# Mutations in a minibinder against the addiction module toxin RelE

The target is the addiction module toxin RelE from Alphaproteobacteria.

Target sequence: MDKAPVHTVVATLAFQKRAKALGVSEAELNAIYDLYQSNPGFGKVEPRTGGLRKGRVAKAATGKSGGYRVFSFFADAANPVFLLWMIDKTDDDSLTGEQKNAFKAALAKLKKELRK

Starting binder sequence: RRIDDFEKDGAARTKAYLIFLKVVLEGKDYKLSDEEKKILKDLEDNTDDPEVKKVVKKIKKKIE

Here is the predicted structure of the unmutated complex.
């Protein structure tokens, strides 16, 4: 019986700074990393972002319906999942159009470099 | 620091990918810090992980 390997999860500095600004606890961060290590394709692809996924993650304390939104990119199983951004649903439920355009441009560069 | 907290189970891979991501997203003008240079050299010299070797090669190709 083999233990399945966990997937590589890479949290960008932008994601980490955002999580800190939102007050995300260490326990909540560990739960997020466990989720993506086991399910790197978690979330739904946001339109017009070049493949950015939005995943709903509950806040630990009370299981509120709001929770956090984690923005990730997962090209394929041969590559890590990148955690790129995070929002608190009480503030917003999605990215602005300007943010989506910026992610689309960034992900185009990243996809190109991952294929090489 | 935060990177280190999140890297405990895949530290070499995560270190490599964070440098790679910065280089890719910052473009040719990105200047590796002295710490990043040391990390990259250590990974290149000491890794047995094919994934890390692949990522280090991509980083070096990009900054050439």
């Amino acid at each position: 019986m083999d233990k399945a390997p966990v997937h590589t999860v890479v949290a960008t500095l932008a994601f980490q700074k955002r999580a800190k600004a939102l007050g995300v606890s260490e326990a909540e961060l560990n739960a997020i990393y466990d989720l993506y290590q086991s399910n790197p394709g978690f979330g739904k692809v946001e339109p017009r972002t070049g493949g950015l996924r939005k995943g709903r993650v509950a806040k630990a304390a009370t299981g509120k319906s709001g929770g956090y939104r984690v923005f990730s990119f997962f090209a394929d199983a041969a590559n890590p999942v990148f955690l790129l951004w995070m929002i608190d649903k009480t503030d917003d439920d999605s990215l602005t159009g300007e943010q989506k355009n910026a992610f689309k441009a960034a992900l185009a560069k990243l996809k190109k470099e991952l294929r090489k | 620091r935060r990177i280190d907290d999140f890297e405990k189970d895949g530290a070499a891979r995560t270190k490599a990918y964070l440098i790679f991501l910065k280089v890719v997203l910052e473009g040719k003008d990105y200047k590796l810090s002295d710490e990043e240079k040391k990390i990259l050299k250590d990974l290149e010299d000491n890794t047995d992980d094919p994934e890390v070797k692949k990522v280090v090669k991509k980083i070096k190709k990009k900054i050439e």

All structures and effects on binding described here are computed predictions, and none has been tested by experiment.

## Phe6→Arg, Phe20→Asp and Glu51→Asp

This variant is expected to be a far weaker binder than the starting design, which serves as the baseline. In helix 1, Phe20 lies against target Leu110, Glu113 and Leu114, whereas Phe6 and Glu51 make little or no contact. The variant cannot be placed reliably, plausibly because aspartate brings a charge to a largely nonpolar patch.

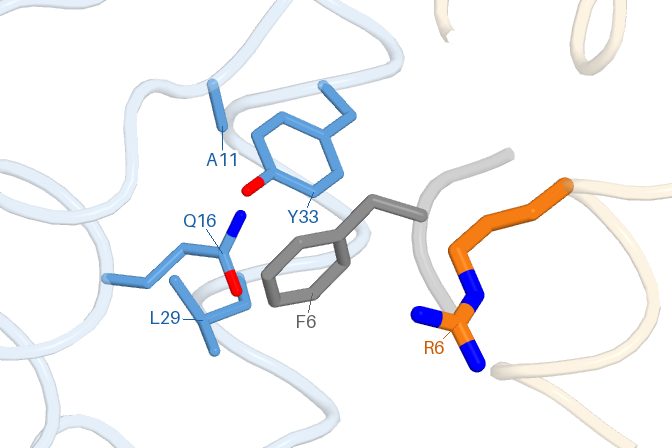
Phe6→Arg, overlaid on the baseline pose near target Gln16, Leu29 and Tyr33, with the old side chain gray, the new one orange and target residues blue. Here and below, any dashes link polar atoms that lie close in one sampled model; the text follows the consensus of the predictions, so the two can differ.

## Lys8→Arg, Gly10→Asn, Leu18→Gly and Leu21→Ala

Together, these helix 1 mutations are predicted to improve binding, and they form the new baseline. Asn10 gains a hydrogen bond to target Thr8, while Arg8 stays clear of the interface. Gly18 only grazes target Val10, and Ala21 keeps target Phe82 but gives up Thr12 and Leu110.

The binder shifts, bringing Phe20 onto target Phe82 and Leu25 onto target Leu110, although Arg13 loses its hydrogen bond to Thr8 and Tyr17 leaves Phe82. Smaller side chains may let the helix settle differently, but no single mutation can be credited.

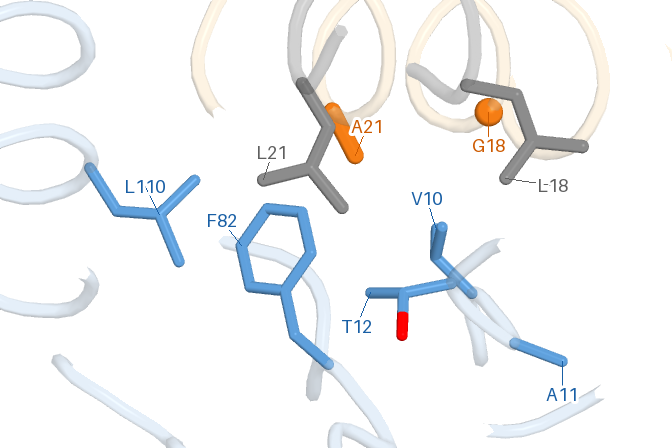
Leu21→Ala and Leu18→Gly beside target Val10, Thr12, Phe82 and Leu110.

## Ile3→Val and Ala21→Lys

The pair ranks far worse and is discarded. Lys21 loses alanine's contact with target Phe82, and the binder moves, with position 3 passing from target Lys3 to target Glu26. New contacts form, but the Asn10 hydrogen bond and some packing by Phe20 and Leu25 disappear. A long, charged side chain probably fits poorly beside the Phe82 ring.

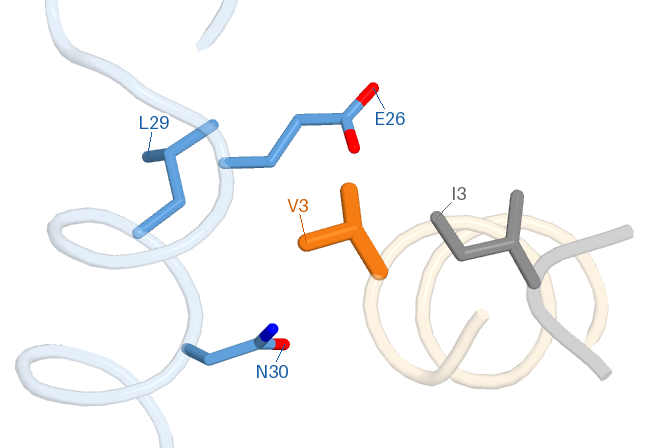
Ile3→Val near target Glu26, Leu29 and Asn30, with the old binder superposed on the new pose.

## Tyr17→Ala and Glu51→Met

Binding is predicted to be greatly impaired, so the baseline stands. Tyr17 covers target Val10 and Pro80, but alanine reaches only Pro80. Met51, in helix 3, also meets Pro80, while Phe20 slips off target Phe82. Removing the tyrosine ring may leave this nonpolar surface poorly covered.

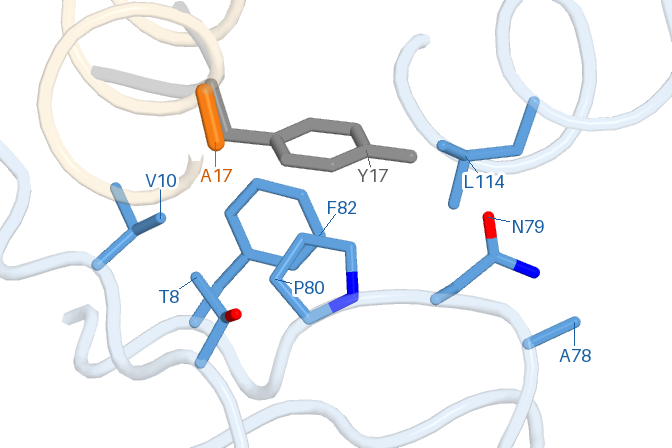
Tyr17→Ala beside target Val10, Pro80 and Phe82.

## Lys62→Leu and Ile63→Gln

These helix 3 mutations yield what is expected to be a stronger binder, and both are kept. Leu62 still rests against target Glu113 but lacks lysine's salt bridge, and neither residue at position 63 holds a contact. The contacts do not explain the gain, though the salt bridge appears dispensable.

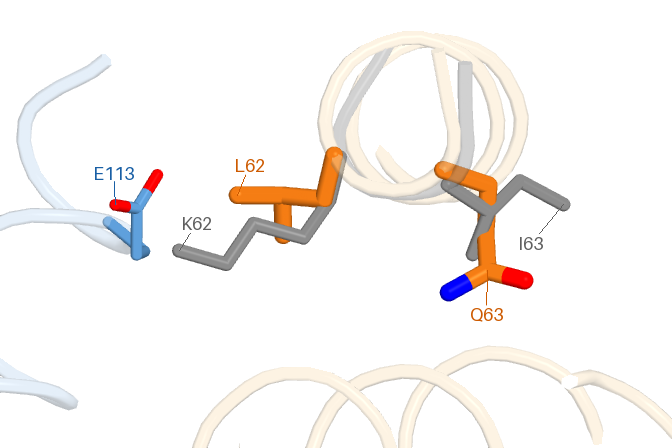
Lys62→Leu and Ile63→Gln, shown with target Glu113.

## Phe6→Val, Asp9→Lys, Phe20→Thr and Leu62→Ala

The combination ranks far worse than the baseline and is dropped. No dependable binding mode emerges. Positions 6 and 9 have no lasting contacts to lose, but Phe20 spans target Phe82, Glu113 and Leu114, and Leu62 adjoins Glu113. Threonine is probably too small and polar to replace the ring.

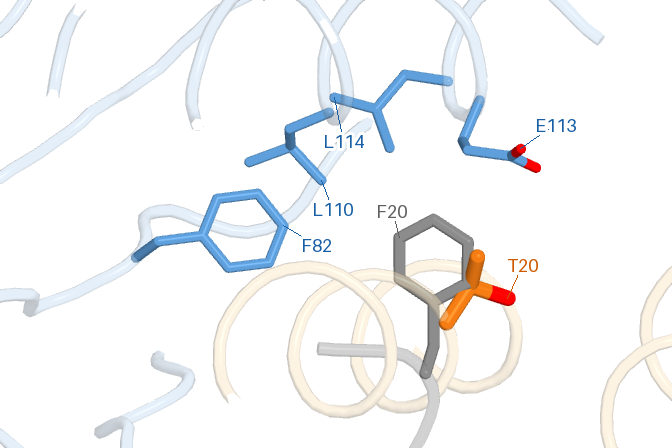
Phe20→Thr among target Phe82, Leu110, Glu113 and Leu114.

## Phe6→Val, Asn10→Leu and Leu62→Arg

A much weaker binder is expected from this set, which is not retained. Leu10 trades the hydrogen bond to target Thr8 for packing against target Val6 and Thr8, while the binder's own Val6 stays out of contact. Arg62 restores a salt bridge to target Glu113 without rescuing the variant. The lost hydrogen bond may contribute.

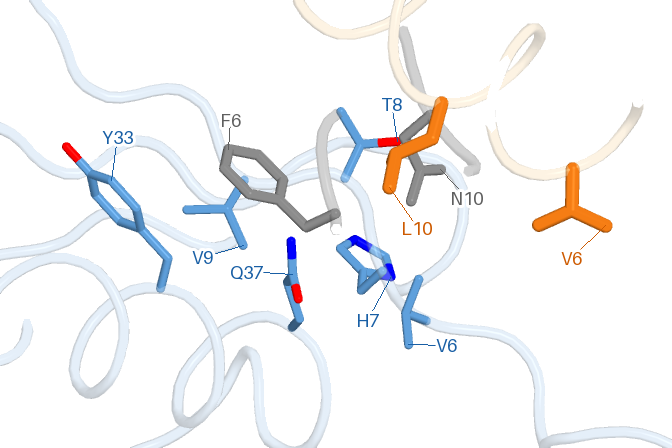
Asn10→Leu and Phe6→Val near target Val6, Thr8 and Tyr33.

## Ile3→Tyr, Ala21→Pro, Glu26→Lys and Lys58→Glu

These mutations are predicted to impair binding severely, leaving the baseline unchanged. The variant has no well-defined position on the target. Proline may distort helix 1 where it meets target Phe82, and glutamate cannot donate the hydrogen bonds that Lys58, in helix 3, makes to the backbone of target Glu113 and Lys116. Positions 3 and 26 have little contact at stake.

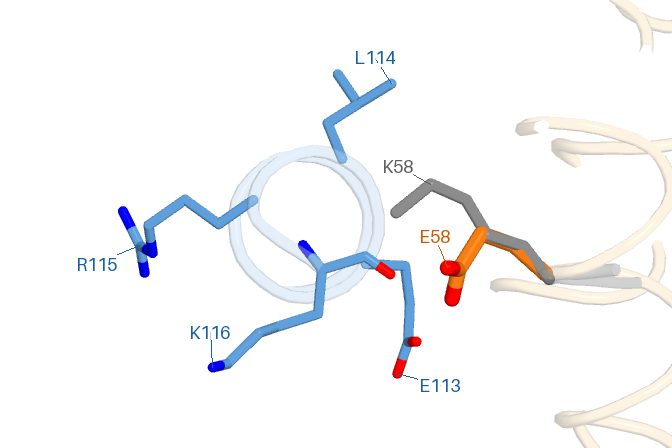
Lys58→Glu, overlaid on the baseline pose beside target Glu113 to Lys116.

## Lys22→Asn and Lys57→Arg

This variant ranks about level with the baseline and is not adopted. Asn22, unlike the lysine, lies against target Leu13, and the binder's Glu26 closes in on the same residue. Position 57 makes no steady contact either way. Phe20 loses target Phe82, which may offset the gains.

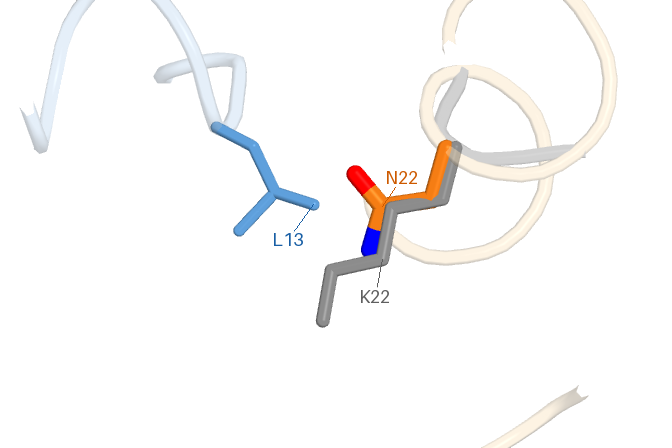
Lys22→Asn beside target Leu13.

## Phe20→Trp and Lys22→Asn

Predicted binding is essentially unchanged, and the baseline is retained. The larger Trp20 ring keeps target Phe82, Glu113 and Leu114 and adds Leu110. Asn22 hydrogen-bonds to the backbone of target Leu13, which the binder's Glu26 also contacts, while Leu62 leaves target Glu113. Tryptophan seems to fit, but extra contacts bring no clear advantage here.

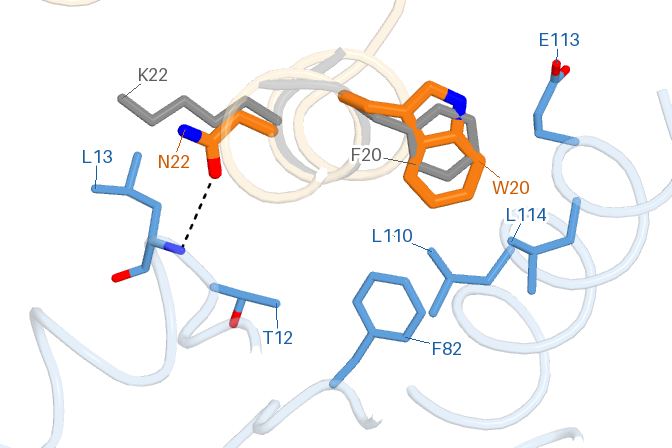
Phe20→Trp and Lys22→Asn with target Leu13, Phe82, Leu110, Glu113 and Leu114.

## Arg1→Gln, Arg2→His, Phe20→Asn and Glu26→Ile

The variant is expected to be a far weaker binder and is set aside. Its placement on the target is uncertain. The two arginines make no lasting contact and the binder's Glu26 only brushes target Leu13, so suspicion falls on replacing the Phe20 ring with a small polar amide.

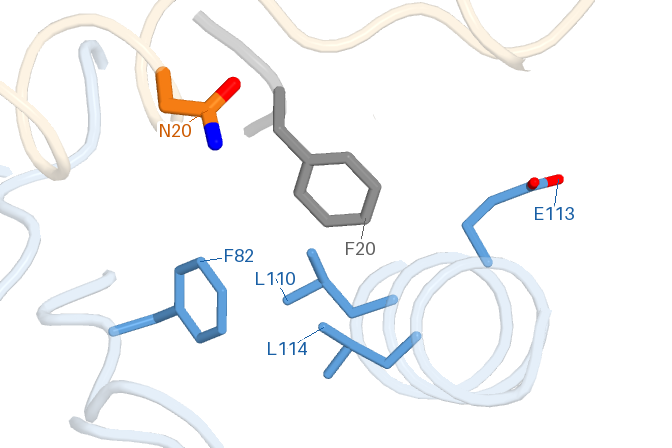
Phe20→Asn, overlaid on the baseline pose among target Phe82, Leu110, Glu113 and Leu114.

## Arg1→Ser, Arg2→Glu and Asp49→Leu

This trio ranks better and becomes the baseline. None of these positions, at the N-terminus and in a loop, holds a steady target contact before or after mutation. Less positive charge at the start of helix 1 could suit the helix dipole, but the contacts offer no explanation.

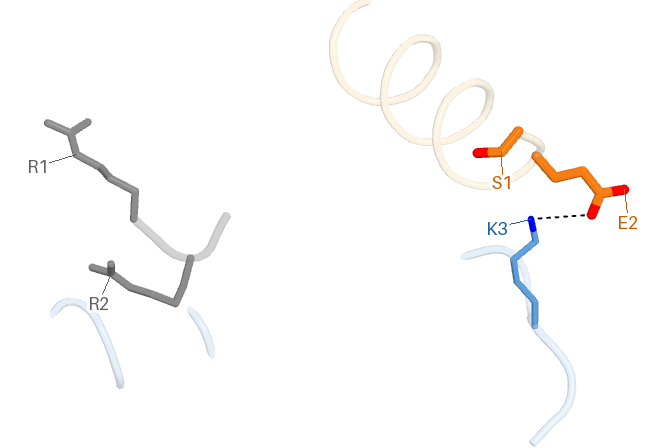
Arg2→Glu and Arg1→Ser near target Lys3, with the old binder superposed on the new pose.

## Glu2→Tyr and Phe20→Asn

A large impairment of binding is predicted, and neither mutation is kept. Again the binder finds no reliable position. Glu2 lies outside the interface, whereas Phe20 rests on target Glu113 and Leu114, strengthening the inference that position 20 needs a large hydrophobic ring.

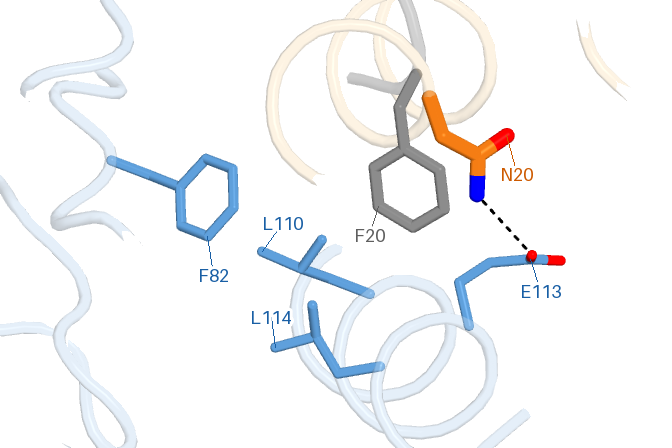
Phe20→Asn beside target Phe82, Leu110, Glu113 and Leu114.

## Phe6→Ala, Phe20→Trp, Lys22→Asn and Lys57→Arg

These four mutations are predicted to improve binding and are carried forward. Trp20 adds target Phe82 and Leu110 to the Glu113 and Leu114 contacts, and Asn22 bonds to the backbone of target Leu13. Arg13 regains its hydrogen bond to target Thr8, Leu25 reaches target Thr12, and Glu26 meets target Leu13.

Ala6 gives up phenylalanine's contact with target Val6, Leu62 leaves target Glu113, and Arg57 remains uninvolved. Pairing Asn22 with Trp20 or Arg57 made little difference earlier, so the gain may depend on Ala6, the full combination or the newer baseline.

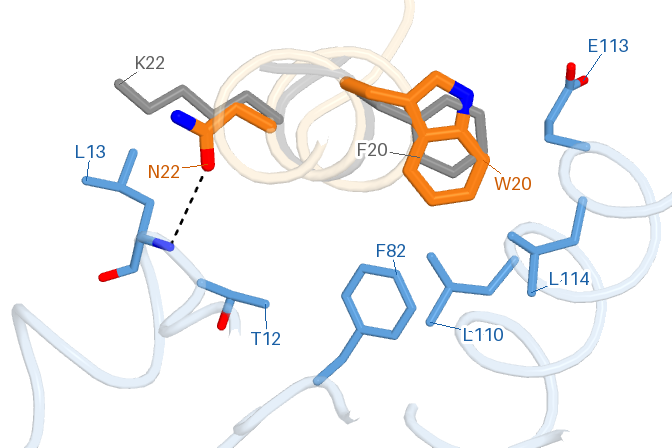
Phe20→Trp and Lys22→Asn with target Thr12, Leu13, Phe82, Leu110 and Leu114.

## Asn10→Arg, Asn22→Arg and Lys54→Leu

This variant is expected to be a weaker binder, so the baseline holds. Arg10 lies against target Val6 and Thr8, and Arg22 against target Leu13, but both asparagine hydrogen bonds are gone. Leu25 and Glu26 also lose target Thr12 and Leu13, respectively, and Leu54 drops a marginal contact with target Lys116. Short amides may match these nearby polar groups better than long arginines do.

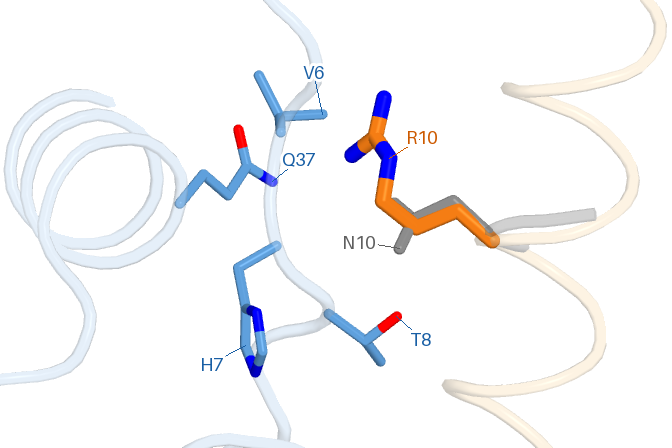
Asn10→Arg near target Val6, His7 and Thr8.

## Asn10→Asp, Val24→Ala, Lys54→Ser and Leu62→Pro

The set ranks far worse and is rejected. Asp10 preserves the hydrogen bond to target Thr8, and Tyr17 regains target Phe82. However, Ala24 exchanges valine's packing on target Lys109, Leu110 and Glu113 for a backbone hydrogen bond to Lys109, and positions 54 and 62 lose faint contacts. Reduced packing, the new charge or a proline in helix 3 could each contribute.

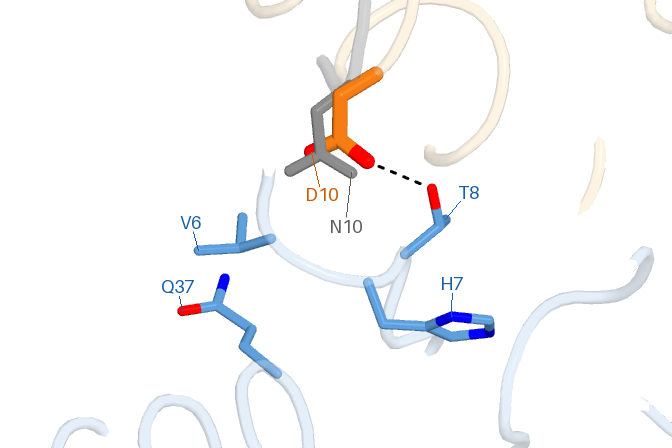
Asn10→Asp near target Val6, His7 and Thr8.

## Leu25→Tyr, Glu51→Asp, Lys54→Glu and Leu62→Phe

These mutations are predicted to impair binding greatly and are not adopted. Leu25 sits among target Thr12, Ala106 and Leu110, whereas tyrosine keeps only Ala106 and reaches Ala14 and Leu84 instead. Arg13 loses its hydrogen bond to target Thr8, and Glu26 leaves target Leu13. Phe62 rests on target Glu113, while positions 51 and 54 remain peripheral. Tyrosine may be too bulky for leucine's site.

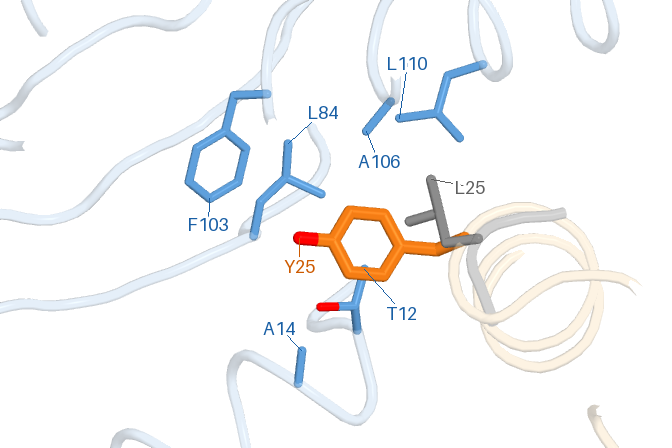
Leu25→Tyr among target Thr12, Ala14, Leu84, Ala106 and Leu110.

## What RelE wants from a binder

The best design is the baseline established by Phe6→Ala, Phe20→Trp, Lys22→Asn and Lys57→Arg. It ranks far better than the start, and its interface is predicted with confidence.

Final binder sequence: SEIDDAERDNAARTKAYGIWANVVLEGKDYKLSDEEKKILKDLEDNTDLPEVKKVVRKIKKLQE

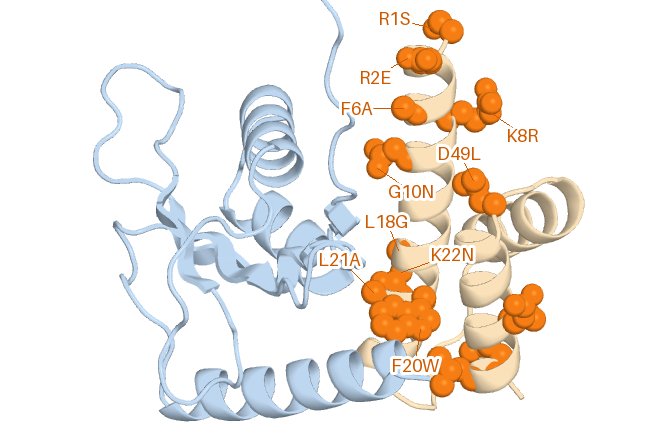
The final complex, with the target pale blue, the binder pale orange and side chains that differ from the start as orange spheres.

The predictions favor a hydrophobic face on helix 1, centred on tryptophan or phenylalanine at position 20 against target Phe82, Leu110, Glu113 and Leu114. Around it, they favor a small Ala21 at target Phe82, aliphatic Val24 and Leu25 near target Leu110, and aromatic Tyr17 over target Pro80. Hydrogen bonds border this core: Asn10 and Arg13 to target Thr8, Asn22 to the backbone of target Leu13, and Lys58 to the backbone of target Glu113 and Lys116. A salt bridge from position 62 appears unnecessary.

Every variant tested several mutations at once, so individual preferences remain inferences. The predictions argue most consistently against small polar or acidic residues at position 20. More tentatively, they disfavor lysine or proline at 21, alanine at 17 or 24, tyrosine at 25, glutamate at 58, and replacing Asn10 with leucine, arginine or aspartate.